Interviewer: The target is a core-binding (CB) domain-containing protein from Hyphomicrobiales: MQTDFDTLTNFVGQQLIRGKLTPNTANSYHSSLNRVFECATDAEKANVFNIDLHALFARFRQANTDLGDSTAASYEGRVRAAIKSFAGFIAAEGKISGTPATMGTLSIPIRAGLVKIDGLPSDLTAAEANRIATMIAAMAT

The starting nanobody, numbered sequentially along its chain, is: QLQLVESGGGLVQAGGSMRLSCAASRNIDKLLMGWHRQAPGKQRELVAKIFKNFPSYADSVKGRFTISRDNTKNTVYLQMNSLKVEDTAVYYCAAEDDDDEPNYWGQGTQVTVSS

Designer: All structures and mutation effects here are inferred from computer predictions, not measured.

Interviewer: After S56E, does the nanobody bind more or less avidly?

Designer: Less avidly, the prediction suggests. S56, in CDR2, rests against the target's I17, and with glutamate no reliable binding pose emerges. A longer, charged side chain may be unwelcome beside that hydrophobic residue. Serine stays.

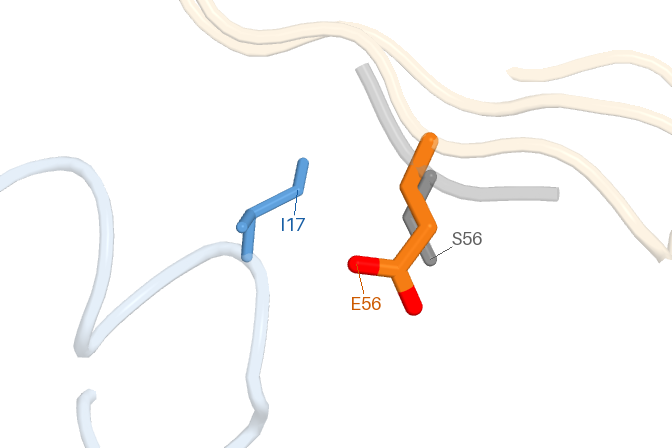
S56E beside target I17, with the old side chain gray, the new one orange and target residues blue. Only one of the repeated predictions is pictured each time, with dashes for its possible hydrogen bonds; the text goes by what most predictions agree on, which may be fewer bonds.

Interviewer: Does F54Y give the target a stronger partner than the starting design?

Designer: Yes, a stronger predicted partner. In CDR2, F54 lies against the target's helical residues N10, G13, Q14 and I17. Tyrosine trades I17 for target H30, which the binder's K52 stops packing against, and adds a hydrogen bond to N10. Keeping the ring while adding a hydroxyl plausibly suits this partly polar surface. F54Y is carried forward.

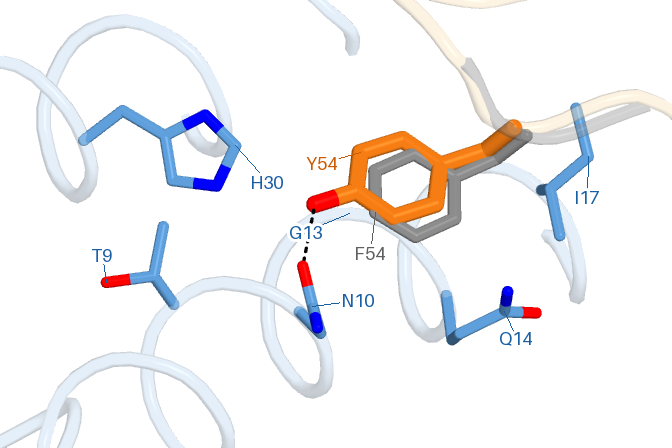
F54Y among target T9, N10, G13, Q14, I17 and H30.

Interviewer: Is the mutant with Y54S and D98T a stronger or weaker binder than the best design so far?

Designer: Far weaker, as modelled, with no dependable pose. Serine removes the ring covering target N10, G13, Q14 and H30. Threonine replaces a CDR3 aspartate that contacts target P23 and N24 and hydrogen-bonds to the N24 backbone. Either could be responsible, and neither is kept.

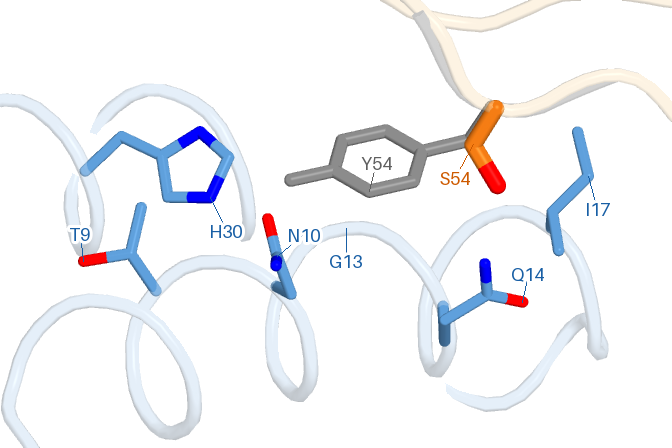
Y54S laid onto the earlier pose, near target N10, G13, Q14 and H30.

Interviewer: With K30H and P55V, is binding more or less avid?

Designer: Apparently neither; predicted binding looks unchanged. In CDR1, histidine keeps lysine's backbone hydrogen bond and packing with target N27 and adds another hydrogen bond to it. In CDR2, valine only grazes target I17, as proline does. Meanwhile the binder's Y54 loses its bond to target N10, F51 leaves target G13, and S56 leaves I17. Gains and losses may cancel, and both mutations are dropped.

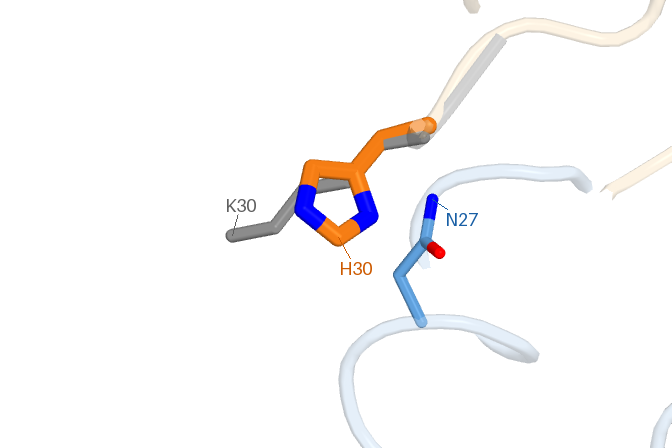
The binder's K30H beside target N27.

Interviewer: Do L31S and F51W together make a stronger partner?

Designer: Yes, the computed binding is stronger. F51, in CDR2, sits against target G13, L16, A26 and N27. Tryptophan keeps these and reaches target H30 too. Position 31, in CDR1, has no lasting contact before or after. The binder does give up K52's bond to N27, Y54's packing with target Q14 and D98's with target N24. The larger ring probably fills the site better, though the mutations' effects cannot be separated. Both are carried forward.

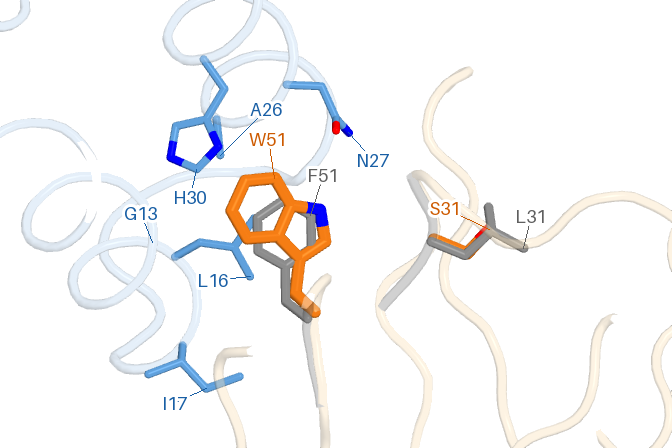
F51W and L31S, with target G13, L16, I17, A26, N27 and H30.

Interviewer: Is the N103T mutant stronger or weaker than the best design so far?

Designer: Weaker, by prediction. Neither residue at this CDR3 position touches the target consistently, so direct contacts don't explain it. The binder's E96 loses contact with target P23, which may reflect a shifted loop. N103 stays.

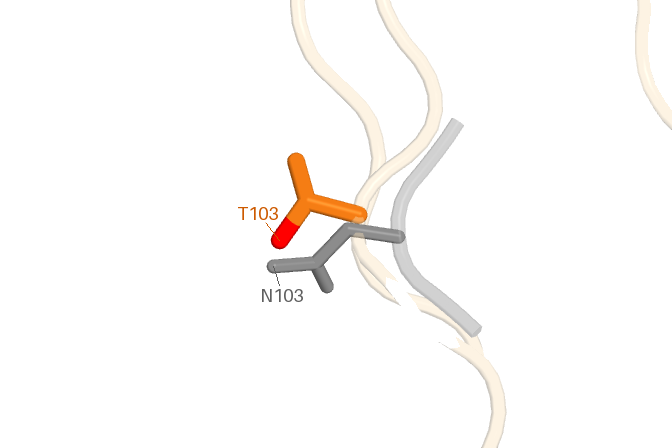
N103T, with no target residue close enough to draw.

Interviewer: After D98A, does the nanobody hold on more or less avidly?

Designer: Less avidly, in the model. By now D98 only brushes target N24, and alanine makes no stable contact. Elsewhere, the binder's K52 goes from hydrogen-bonding target H30 to merely resting against it, while Y54 leaves H30 and bonds to the backbone of target T9. Aspartate may help position the binder indirectly, and it is retained.

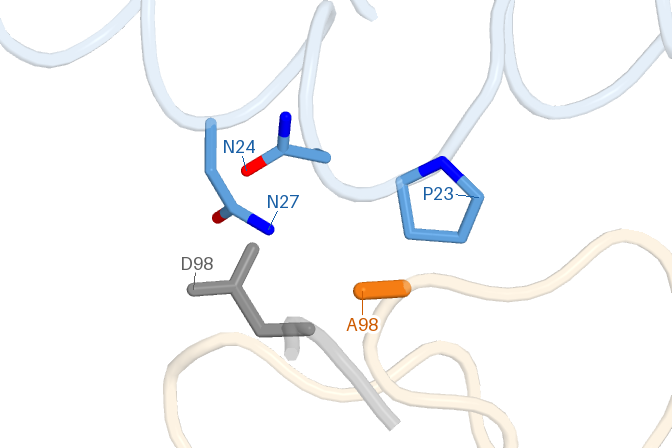
D98A near target P23, N24 and N27.

Interviewer: Would D98Y give the target a stronger partner?

Designer: No, a much weaker one is predicted. Tyrosine makes fuller contact with target N24 than aspartate does, but the binder's E96 loses target P23. At target H30, K52's hydrogen bond again gives way to packing, and Y54 loses contact. The bulky ring may nudge the whole interface out of place. It is discarded.

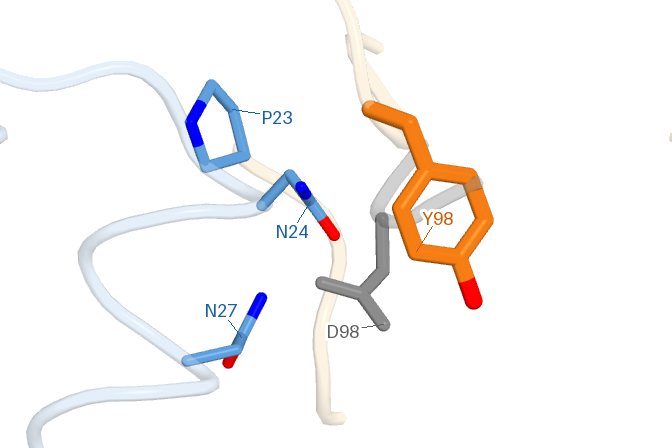
D98Y near target P23, N24 and N27.

Interviewer: Is the mutant combining K52H and S56M a stronger or weaker binder?

Designer: Far weaker, according to the prediction. These CDR2 mutations replace the lysine bonded to target H30 and the serine against target I17, and the nanobody finds no convincing placement. This pair alone cannot show which matters more. Neither is kept.

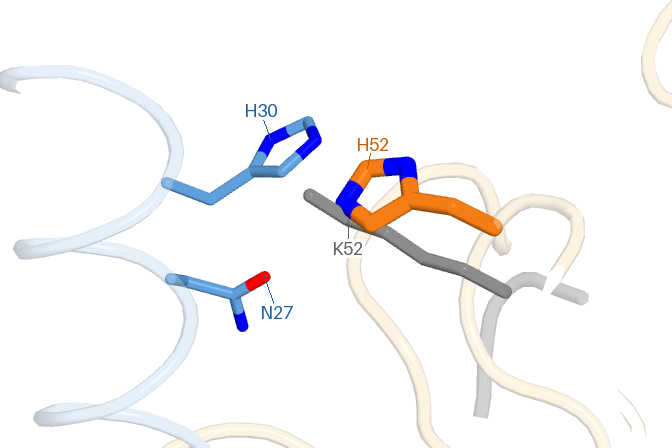
K52H beside target N27 and H30.

Interviewer: With K52H alone, is binding more or less avid?

Designer: Much less avid, as computed, and again without a reliable pose, so this mutation is damaging by itself. Histidine is shorter, stiffer and mostly uncharged, and it may be unable to reproduce lysine's hydrogen bond to target H30. K52 stays.

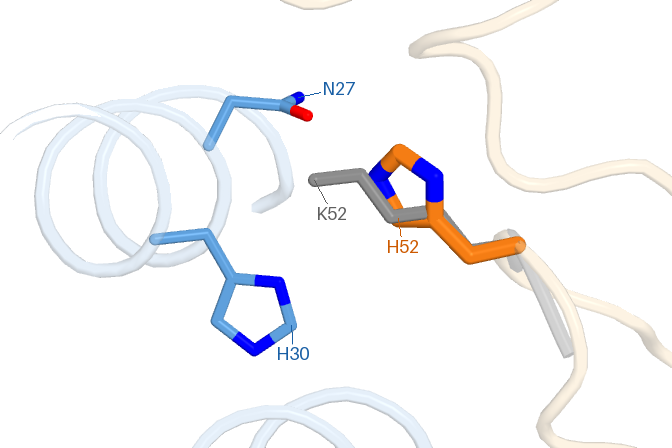
K52H laid onto the earlier pose, beside target N27 and H30.

Interviewer: Do K52R and D98P offer a stronger partner than the best design so far?

Designer: No, a far weaker one in the model. Arginine hydrogen-bonds to target N27 and only leans on target H30, while proline skims target P23, N24 and N27. The binder's Y54 swaps its bond to target N10 for one to the T9 backbone and leaves H30. Arginine's broader tip may redirect the bonding, or proline may distort CDR3. Both are dropped.

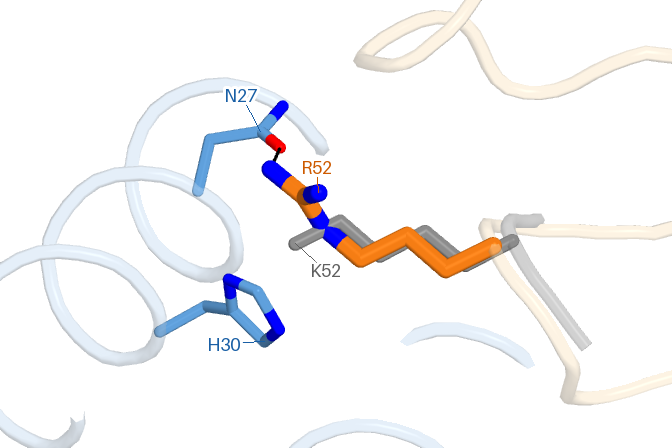
K52R beside target N27 and H30.

Interviewer: Is the D98S mutant stronger or weaker?

Designer: Neither; it is predicted to be about on par with the best design so far. Where aspartate grazes target N24, serine rests against target P23, and other contacts hold. Given the alanine and tyrosine results, a small polar residue seems to suit this spot, even without a charge. With no gain, D98 stays.

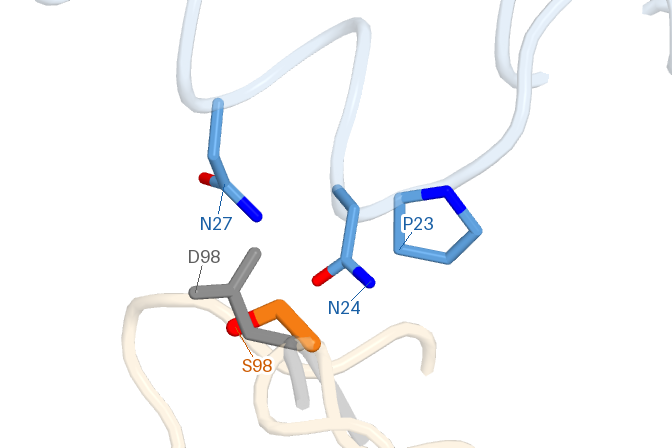
D98S near target P23, N24 and N27.

Interviewer: After Y54N, does the nanobody bind more or less avidly?

Designer: Far less avidly, the model suggests, and its placement becomes uncertain. Tyrosine hydrogen-bonds to target N10 and covers N10, G13 and H30. Asparagine can form hydrogen bonds too, but probably cannot replace a flat ring lying over the space that glycine leaves on the helix. Y54 is retained.

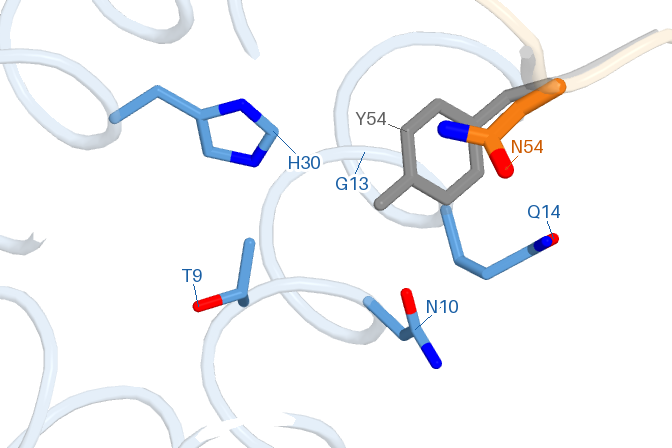
Y54N laid onto the earlier pose, among target T9, N10, G13, Q14 and H30.

Interviewer: Does P55I give the target a stronger partner?

Designer: Yes, stronger binding is predicted. Isoleucine, like proline, only just reaches target I17, and the binder's S56 loses its contact there, so the contacts don't explain the gain. Replacing proline might relax CDR2, but valine brings no gain when paired with K30H, so that remains a guess. P55I is carried forward.

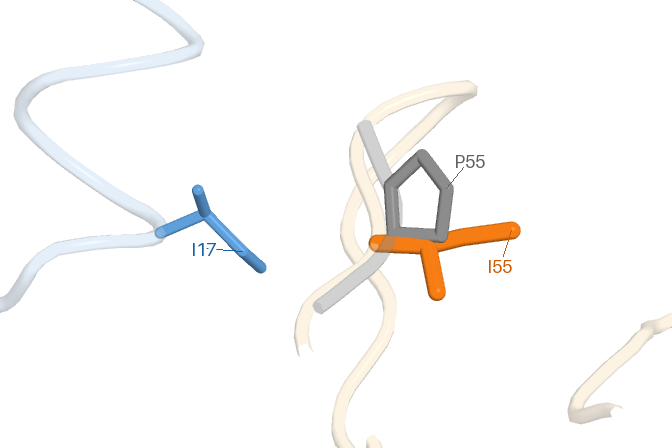
P55I beside target I17.

Interviewer: Is the W51S mutant a stronger or weaker binder than the best design so far?

Designer: Much weaker, by prediction, with no trustworthy pose. Tryptophan spans target G13 and L16 on one helix and A26, N27 and H30 on the next. Serine is presumably far too small to bridge them. W51 stays.

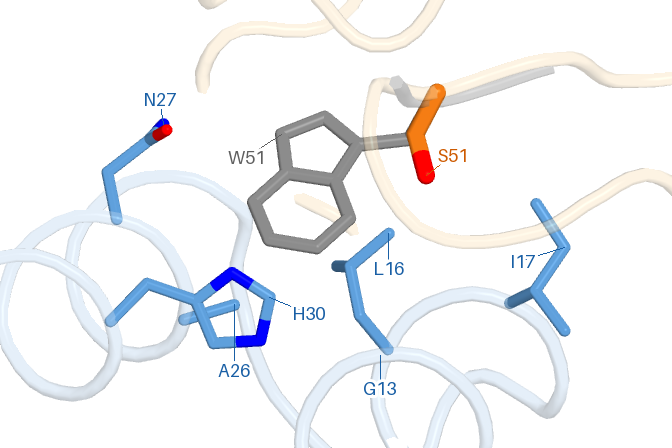
W51S laid onto the earlier pose, among target G13, L16, I17, A26, N27 and H30.

Interviewer: With Y54P and E96Y, is binding more or less avid?

Designer: Far less avid in the prediction, which yields no settled complex. Proline removes the aromatic ring now lying against target N10, G13, Q14, I17 and H30, and constrains the backbone. In CDR3, tyrosine replaces the glutamate touching target P23. Other substitutions of Y54 make proline a likely culprit, but E96Y may contribute. Neither is kept.

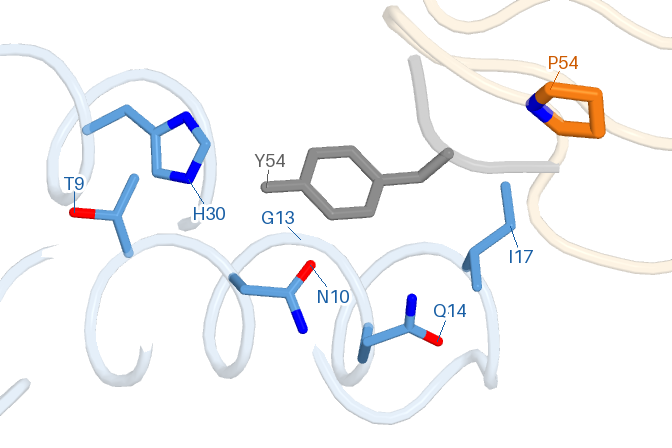
Y54P laid onto the earlier pose, near target N10, G13, Q14, I17 and H30.

Interviewer: Which design is best overall?

Designer: The one carrying L31S, F51W, F54Y and P55I. It has a confidently modelled interface and is predicted to bind far better than the start. Its sequence is: QLQLVESGGGLVQAGGSMRLSCAASRNIDKSLMGWHRQAPGKQRELVAKIWKNYISYADSVKGRFTISRDNTKNTVYLQMNSLKVEDTAVYYCAAEDDDDEPNYWGQGTQVTVSS

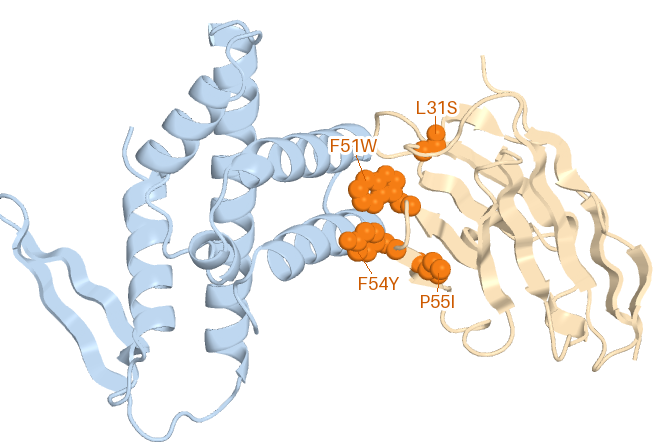
The final complex, with the target pale blue, the binder pale orange and side chains that differ from the start as orange spheres.

Interviewer: What does this target want from a binder?

Designer: The predictions favor an interface carried by CDR2: a large aromatic at 51 bridging the target's helices, lysine at 52 hydrogen-bonding to target H30, and tyrosine at 54 lying over target N10 and G13. Around these, the binder's K30 backbone bonds to target N27, K49 bonds to the backbone of target I17, and L32 and E96 meet target P23.

They also favor isoleucine at 55, aspartate or serine at 98, and asparagine over threonine at 103, although these touch the target little or not at all. They argue against losing the aromatic ring at 51 or 54, and against histidine at 52, glutamate at 56, and alanine or tyrosine at 98.